# An antibody Fv against a spirochaete dTTP/UTP pyrophosphatase

The binder covers a patch of helix, strand and loop on dTTP/UTP pyrophosphatase from an unclassified Spirochaetota bacterium. The surface mixes exposed hydrophobic side chains with polar groups and accessible backbone. All structures and changes in binding here come from computation, and no experiment has checked them.

Target sequence, possibly one domain of the protein: MNGKYLILASKSPRRKELLKSVGIKFKAIDHKYDENTADKSDAILYVENAALGKALSIGNLPKYNDKFILGVDTVVVCGDKILGKPKSVEEADANIRDMSGKWHSVVSGISLVNSSLSVNFTQSVLSKVRFKDFSEEFIKFYLDNNHWKGYAGGYAIQGIFALTVDKIEGSYTNIVGLPLETLYDMLKTIKYDIF

Starting Fv: VH: QVQLVQSGAEVKKPGSSVKVSCKASGYTYDDYTIHWVRQAPGQGLEWMGWIIPILDVPQYNEKFKGRVTITADKSTSTAYMELSSLRSEDTAVYYCARVHKGETYWGQGTTVTVSS VL: DIQMTQSPSSLSASVGDRVTITCKASQNILKLLAWYQQKPGKAPKSLISSASNLQSGVPSRFSGSGSGTDFTLTISSLQPEDFATYFCQQSHKPPNTFGQGTKVEIK

This is the structural model for those sequences.
């Protein structure tokens, strides 16, 4: 598999940056998966279905059916709620206050598929994050500067929230949006040579 | 039409090994997966492992750890399954199955009888 | 290992009957389930992949549905050639386990 590239079924800048940071060659193609029918009652089931669906939406196309396609979906779980990307400042405000001073989970589904080979490697990765109590000044800065836009749960771990992280358990890159440790294991299974 | 032809029936003694072949005839694509499945008399189906021949990547059922080896020879379009340290409970029909683009074709089966 | 449990273990039916076979996984397998037909002394024949995708050459009276842990194979109008044993198989996590089988017999 030397010199081959992955197809990333995502336009996420963070996922692109993570792949670049470890030298994995890829092309990014926006997925065609319809998330509107997904059952959100089980976060693990939700992200695995979404990751697989995203990968297959590209991998089932004739042009790409002989390529390895990477699909990823990431959610934040706070209490019993799955927190996606906020659609408004009001939603971002409510969600971040729910995480203040508490543990929450970041759960990703990751799927590597090749349709011609009928190969499907799909699994979930869970990380836990605890934030310090947020001051009203921090929350105002966060909202006023649109730090919520485009992120599951309304936050990026490497941005201003680095100031307020109390503890992290598990994969850091999973929290960013792509569990590189798990991807590495998947690529080793197919003898994909990164180095 | 792709057809899978397996090697003939074998009678083996306990402790010996058997190597079953599975040859594709007709059109042969490079990008396929070969599965090995066995069925003991009167029993259900048991997955033994698979190989992706173009990548030379096998995967095994841990039940058979250390006893099963799955290989492929792309030049002859033939896959092999070798089972060592045979026991009487390994008496079964052994099938290969080829998967390409979600379509699955099965070999005719190879009966392996393990008896003293 | 993921356990695959089929129901019923056997059934008797007449030509023209609607037959439903279920397969339950011990854990989530997404849609990564296949259905096979096997007649005595013969190799299995593939019917359905990915829970609902009909294989080439398989009659449209066969259909599959389900996701997660609960799956169904349906034969809308049973034909004489459909009397066989049916197996499900998951392909989400190795080993790719099969159900114990469902024998469909003539009534």
């Amino acid at each position: 598999m030397n010199g081959k590239y992955l197809i990333l079924a995502s336009k996420s800048p963070r996922r692109k940056e993570l792949l670049k940071s470890v030298g994995i060659k890829f092309k990014a193609i926006d997925h065609k998966y319809d998330e509107n029918t997904a059952d959100k009652s089980d976060a693990i089931l939700y992200v695995e279905n979404a990751a697989l669906g995203k990968a297959l939406s590209i991998g089932n196309l004739p042009k790409y059916n002989d390529k390895f396609i990477l699909g990823v979906d990431t959610v934040v779980v706070c209490g019993d709620k799955i927190l996606g990307k906020p659609k408004s400042v009001e939603e971002a405000d409510a969600n971040i206050r729910d995480m203040s001073g508490k543990w929450h989970s970041v759960v990703s589904g990751i799927s590597l598929v090749n349709s011609s080979l009928s190969v499907n490697f799909t699994q979930s990765v869970l990380s836990k994050v605890r934030f310090k109590d947020f001051s009203e000044e921090f929350i105002k800065f966060y909202l006023d500067n649109n730090h919520w836009k485009g992120y599951a749960g309304g936050y990026a771990i490497q941005g201003i929230f680095a100031l307020t992280v109390d503890k992290i358990e598990g994969s850091y890159t999973n929290i960013v949006g792509l569990p590189l440790e798990t991807l590495y294991d998947m690529l080793k299974t197919i003898k994909y040579d990164i180095f | 039409q792709v057809q899978l032809v397996q090697s003939g029936a074998e009678v083996k003694k306990p402790g010996s090994s058997v190597k079953v072949s599975c040859k594709a005839s007709g059109y042969t694509y490079d990008d396929y997966t070969i599965h090995w499945v066995r069925q003991a008399p009167g029993q259900g189906l048991e997955w033994m492992g698979w190989i992706i021949p173009i990548l030379d990547v096998p995967q095994y059922n841990e039940k058979f750890k250390g006893r099963v080896t799955i290989t492929a020879d792309k030049s002859t379009s033939t896959a092999y399954m070798e089972l060592s340290s045979l026991r009487s409970e390994d008496t079964a029909v052994y099938y290969c199955a080829r998967v390409h683009k979600g379509e699955t074709y099965w070999g005719q089966g190879t009966t392996v009888t393990v008896s003293s | 290992d993921i356990q695959m449990t089929q129901s019923p273990s056997s059934l008797s039916a007449s030509v023209g009957d609607r037959v439903t076979i279920t397969c339950k996984a011990s854990q989530n397998i997404l849609k990564l389930l296949a259905w096979y037909q096997q007649k005595p002394g013969k190799a299995p024949k593939s019917l359905i992949s990915s829970a609902s995708n009909l294989q080439s050459g398989v009659p449209s009276r066969f259909s599959g549905s389900g996701s997660g842990t609960d799956f169904t194979l349906t034969i809308s109008s049973l034909q004489p050639e459909d009397f066989a044993t049916y197996f499900c198989q998951q392909s989400h996590k190795p080993p790719n386990t099969f159900g114990q089988g469902t024998k469909v017999e003539i009534k």

Numbering is sequential along each chain, and binder residues are marked heavy or light. Initially, the heavy chain lies over target Ser116 to Phe121 and reaches Phe68 and Lys191, while the light chain meets the target helix bearing Leu45 and Leu52. Each candidate is built on the running best and compared with it.

## The heavy-chain loops

Candidate 1 puts tryptophan in place of heavy Tyr32 and phenylalanine in place of heavy Leu55, and ranks far lower. Tyr32 only grazes target Leu117, while Leu55 rests against target Met1 and Phe68. The mutant cannot be placed reliably on the target. Either larger side chain might disturb the fit, and neither is kept.

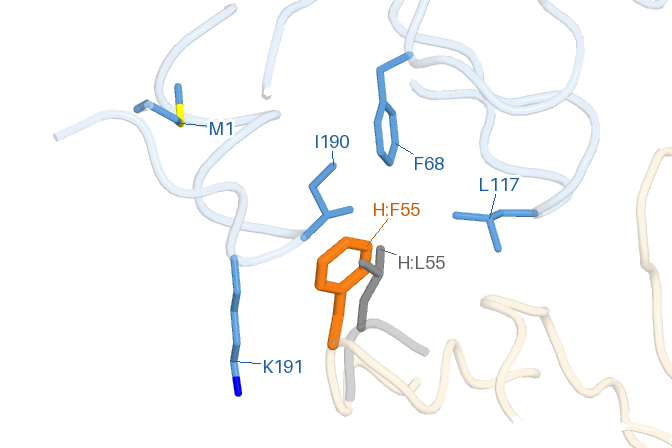
Phenylalanine in place of heavy Leu55 near target Met1, Phe68 and Lys191, with the old side chain gray, the new one orange and target residues blue. Only one of the repeated predictions is pictured each time, with dashes for its possible hydrogen bonds; the text follows the consensus of the predictions, so the two can differ.

With isoleucine in place of heavy Leu55 and phenylalanine in place of heavy Gln59, candidate 2 is expected to be a much stronger binder. Ile55 trades target Met1 and Phe68 for Ile190. Gln59 has no steady partner, whereas Phe59 meets target Phe121, a plausible aromatic pairing. The light chain gains contacts with target Leu45, Asn49 and Leu52, while heavy Asp31 and Gly102 lose hydrogen bonds. Both mutations enter the running best.

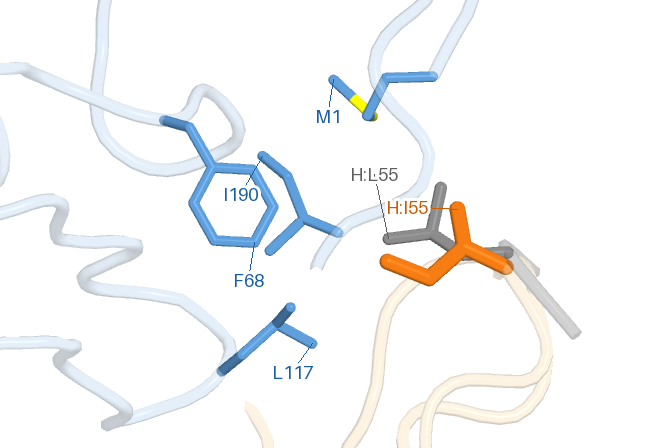
Isoleucine in place of heavy Leu55, with target Met1, Phe68 and Ile190.

Candidate 3, with asparagine in place of heavy Asp56 and glycine in place of heavy Lys101, ranks much lower. Neutral Asn56 loses aspartate's salt bridge and backbone hydrogen bond to target Lys191. Gly101 keeps the backbone hydrogen bond with target Ser116 but has no side chain to lay against it. Either loss could be responsible.

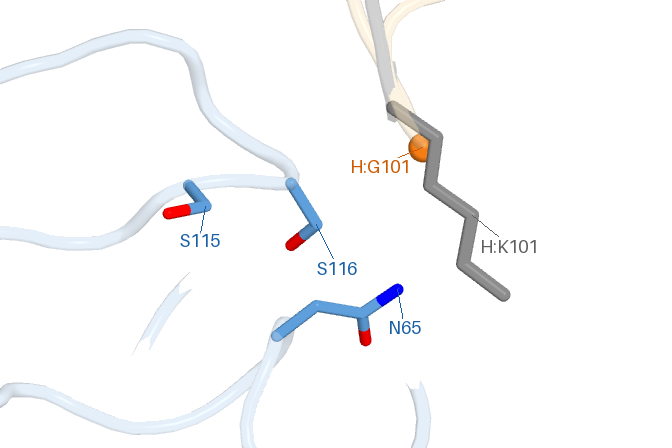
Glycine in place of heavy Lys101, with target Asn65, Ser115 and Ser116.

Leucine in place of heavy Tyr32 makes candidate 4 a far weaker binder in the prediction. No dependable complex emerges, a result that tyrosine's slight contact with target Leu117 does not explain.

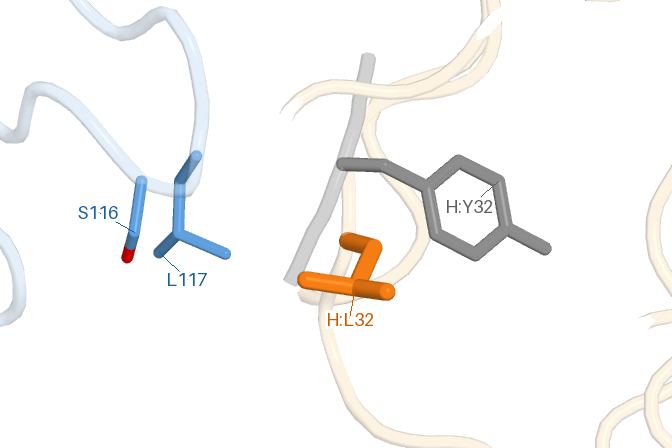
Leucine in place of heavy Tyr32, with target Ser116 and Leu117.

Candidate 5 has methionine in place of heavy Tyr32 and ranks far lower. Its placement is also uncertain, so a flexible hydrophobic chain seems no substitute for the ring beside target Leu117.

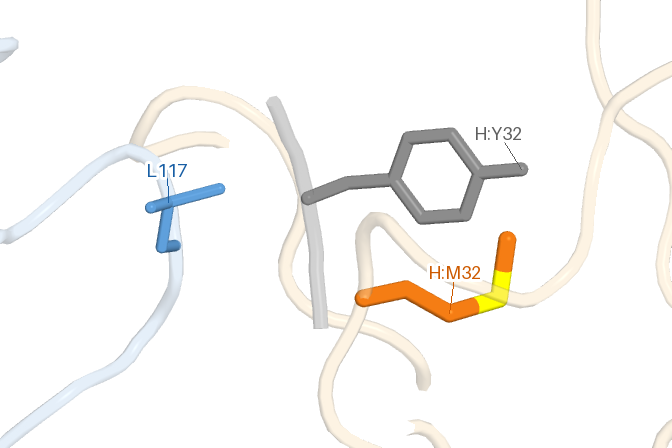
Methionine in place of heavy Tyr32, beside target Leu117.

Returning leucine in place of heavy Ile55, candidate 6 ranks higher and becomes the running best. Leu55 leaves target Ile190, regains Met1 and Phe68, and adds a backbone hydrogen bond to Lys191. Leucine branches farther from the backbone, which may suit this hydrophobic spot. Phe59 is now the only difference from the start, so it earns credit for the net gain. Its contact with target Phe121 has faded, however, leaving the reason unclear.

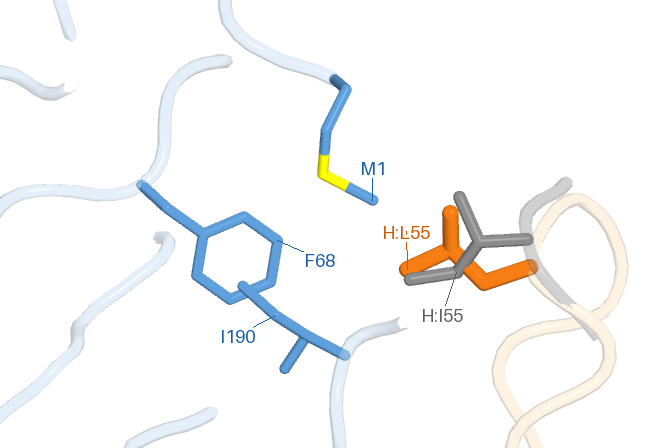
Leucine in place of heavy Ile55, with target Met1, Phe68 and Ile190.

## The helix face and target Leu117

Candidate 7 combines valine in place of light Leu32 with tyrosine in place of light Ser91, and is expected to bind far more weakly. Leu32 nestles against target Leu52 and Leu56, which the shorter valine hardly reaches. Tyr91 preserves serine's backbone hydrogen bond to target Asn120. Heavy Phe59 regains target Phe121, but heavy Lys101 loses its packing against target Ser116. Poorer hydrophobic cover of the helix may contribute.

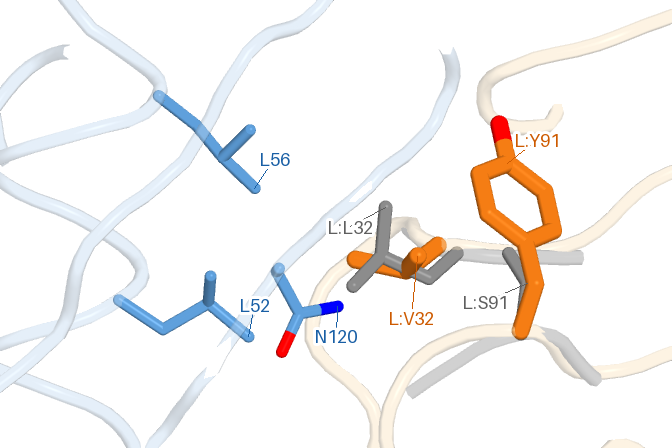
Valine in place of light Leu32 and tyrosine in place of light Ser91, with target Leu52, Leu56 and Asn120.

Tryptophan in place of heavy Tyr32, now alone, sends candidate 8 far down the ranking. The binding arrangement is unresolved, so an aromatic ring near target Leu117 is not sufficient. Tyrosine's particular shape or hydroxyl may support the CDR-H1 loop.

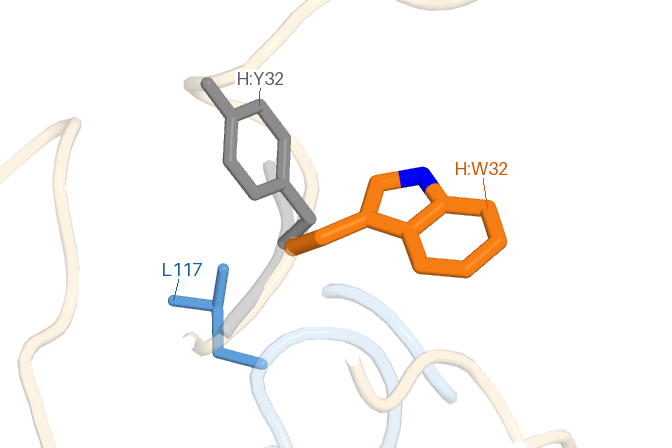
Tryptophan in place of heavy Tyr32, beside target Leu117.

Candidate 9 takes asparagine in place of light His92 and leucine in place of light Asn96, and is predicted to be a stronger binder. Asn92 retains histidine's hydrogen bond to target Asn49 and backbone hydrogen bond to Asn120, but gives up packing against Leu52. A small amide may fit this polar spot well. Neither residue at light position 96 steadily contacts the target, so no added contact explains the gain. Both mutations join the running best, their contributions unresolved.

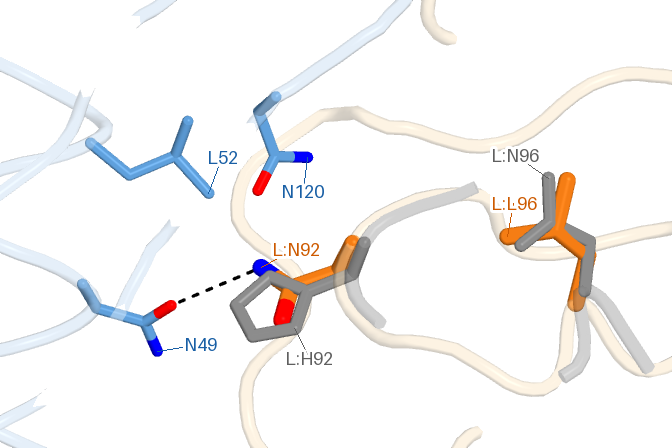
Asparagine in place of light His92 and leucine in place of light Asn96, with target Asn49, Leu52 and Asn120.

## Along the target strand

Proline in place of heavy Thr33 and tyrosine in place of heavy Val99 leave candidate 10 ranked much lower. Thr33 hydrogen-bonds to the backbone of target Leu117, and Val99 skims target Ser116 to Ser118. The mutant has no trustworthy placement. Proline lacks the hydroxyl for that bond, and tyrosine may crowd the strand.

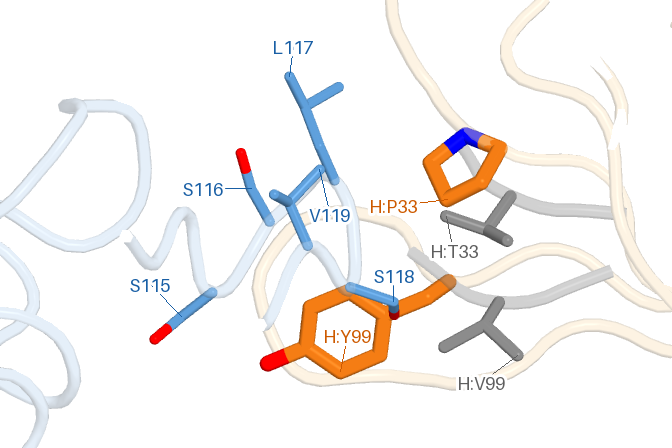
Proline in place of heavy Thr33 and tyrosine in place of heavy Val99, with target Ser115 to Val119.

Candidate 11, with glutamine in place of heavy Phe59 and tyrosine in place of heavy Gly102, ranks about level. Gln59 loses the faint contact with target Phe121. Where glycine only brushes the surface, Tyr102 lies against target Ser115 and Ser118 and makes a backbone hydrogen bond to the latter. Heavy Asp31, Thr33 and Asp56 also gain interactions, including a restored salt bridge to target Lys191. These gains may offset losing phenylalanine. The running best stays unchanged.

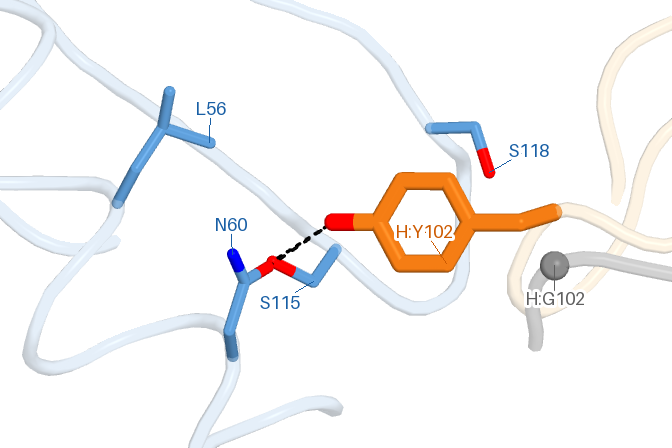
Tyrosine in place of heavy Gly102, with target Leu56, Asn60, Ser115 and Ser118.

For candidate 12, lysine in place of heavy Tyr32 and proline in place of light Asn92 give a far weaker predicted binder. Its position on the target is undetermined. Proline would compromise the hydrogen bonds to target Asn49 and Asn120, but losing Tyr32 beside target Leu117 could be enough by itself.

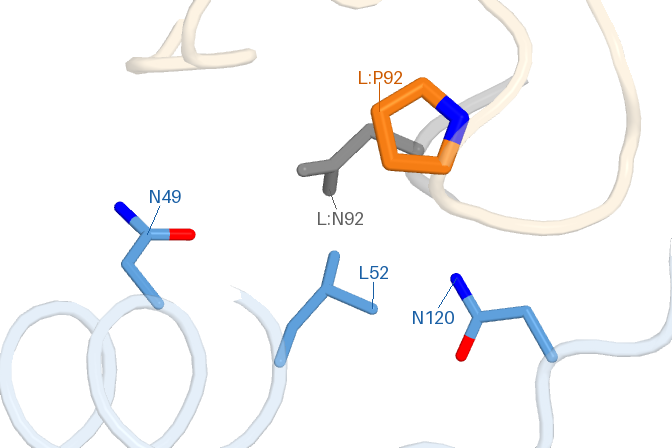
Proline in place of light Asn92, with target Asn49, Leu52 and Asn120.

Candidate 13 carries isoleucine in place of heavy Thr33 and threonine in place of heavy Lys101, and ranks far lower. No reliable complex is modelled. Isoleucine cannot make threonine's side-chain hydrogen bond to target Leu117, and the short Thr101 may not reproduce lysine's fit against target Ser116. Either could matter.

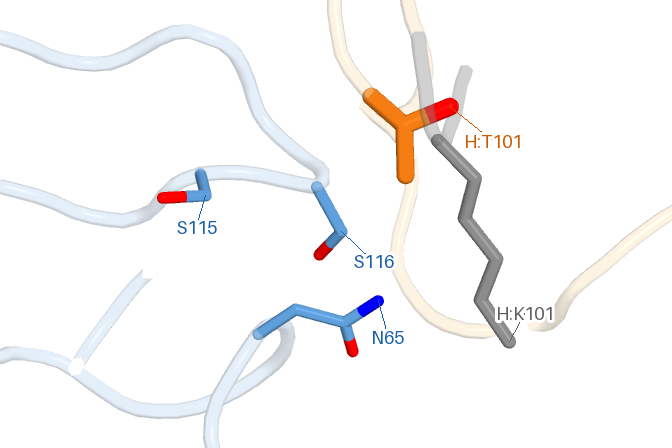
Threonine in place of heavy Lys101, with target Asn65, Ser115 and Ser116.

## Around target Leu52 and Phe121

With leucine in place of heavy Phe59 and valine in place of light Leu32, candidate 14 is expected to be a much weaker binder. Heavy position 59 swaps a faint contact with target Phe121 for one with Thr189. Val32 sits against target Asn120 instead of Leu52 and Leu56. Other contacts rearrange, and heavy Leu55 loses its hydrogen bond to target Lys191. Both candidates with Val32 loosen its hold on the helix, though neither isolates the mutation.

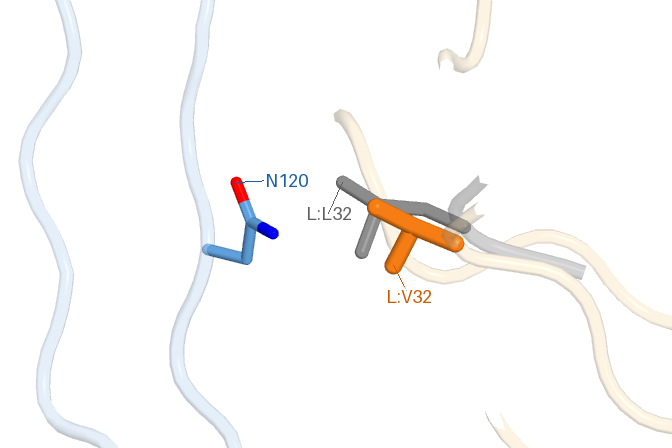
Valine in place of light Leu32 near target Asn120, with the old binder laid onto the new pose.

Candidate 15 uses threonine in place of light Leu30 and tyrosine in place of light Leu32, and ranks far lower. The leucines together cover target Asn49, Leu52 and Leu56, whereas the mutant finds no convincing placement. Threonine may be too short and polar, or tyrosine too bulky, for this helix face.

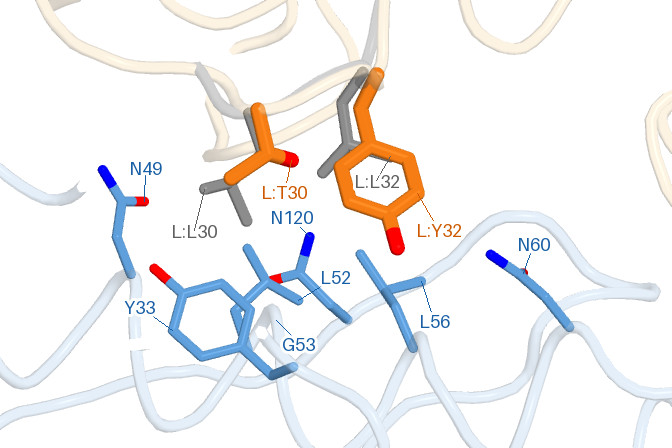
Threonine in place of light Leu30 and tyrosine in place of light Leu32, laid onto the earlier design's pose, with target Asn49, Leu52 and Leu56.

## What the target wants from a binder

Candidate 9 is the overall best, ranking far above the start with a confidently modelled interface. It carries heavy Phe59, light Asn92 and light Leu96.

Final Fv: VH: QVQLVQSGAEVKKPGSSVKVSCKASGYTYDDYTIHWVRQAPGQGLEWMGWIIPILDVPFYNEKFKGRVTITADKSTSTAYMELSSLRSEDTAVYYCARVHKGETYWGQGTTVTVSS VL: DIQMTQSPSSLSASVGDRVTITCKASQNILKLLAWYQQKPGKAPKSLISSASNLQSGVPSRFSGSGSGTDFTLTISSLQPEDFATYFCQQSNKPPLTFGQGTKVEIK

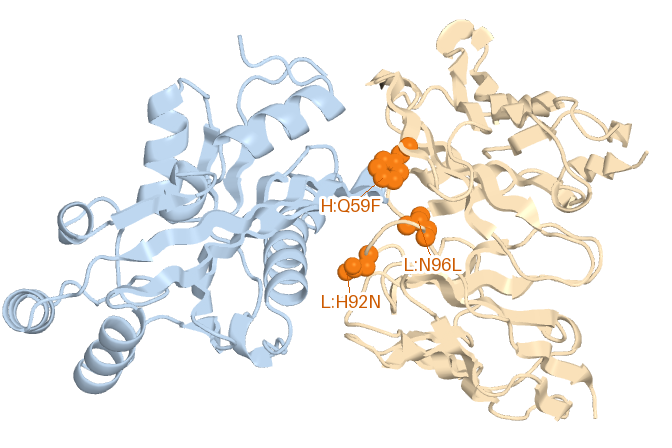
The final complex, with the target pale blue, the binder pale orange and side chains that differ from the start as orange spheres.

The predictions favor hydrophobic cover beside a line of hydrogen bonds. Light Leu30 and Leu32 cover the target helix around Leu52 and Leu56. Heavy Trp50 and Ile52 cover target Val119, and heavy position 55, near target Phe68, prefers leucine to isoleucine. Phenylalanine is favored at heavy position 59 despite little direct contact.

The polar contacts to preserve are heavy Thr33 with the backbone of target Leu117, heavy Lys101 with target Ser116, heavy Asp56 with target Lys191, and light Asn92 with target Asn49 and Asn120. Light Lys93 adds a salt bridge to target Glu48.

Above all, the predictions argue against replacing heavy Tyr32, however little it touches the target. More tentatively, because these mutations come in pairs, they discourage resizing light Leu32, shortening heavy Lys101, removing the hydroxyl of heavy Thr33 or the charge of heavy Asp56, and putting proline at hydrogen-bonding positions.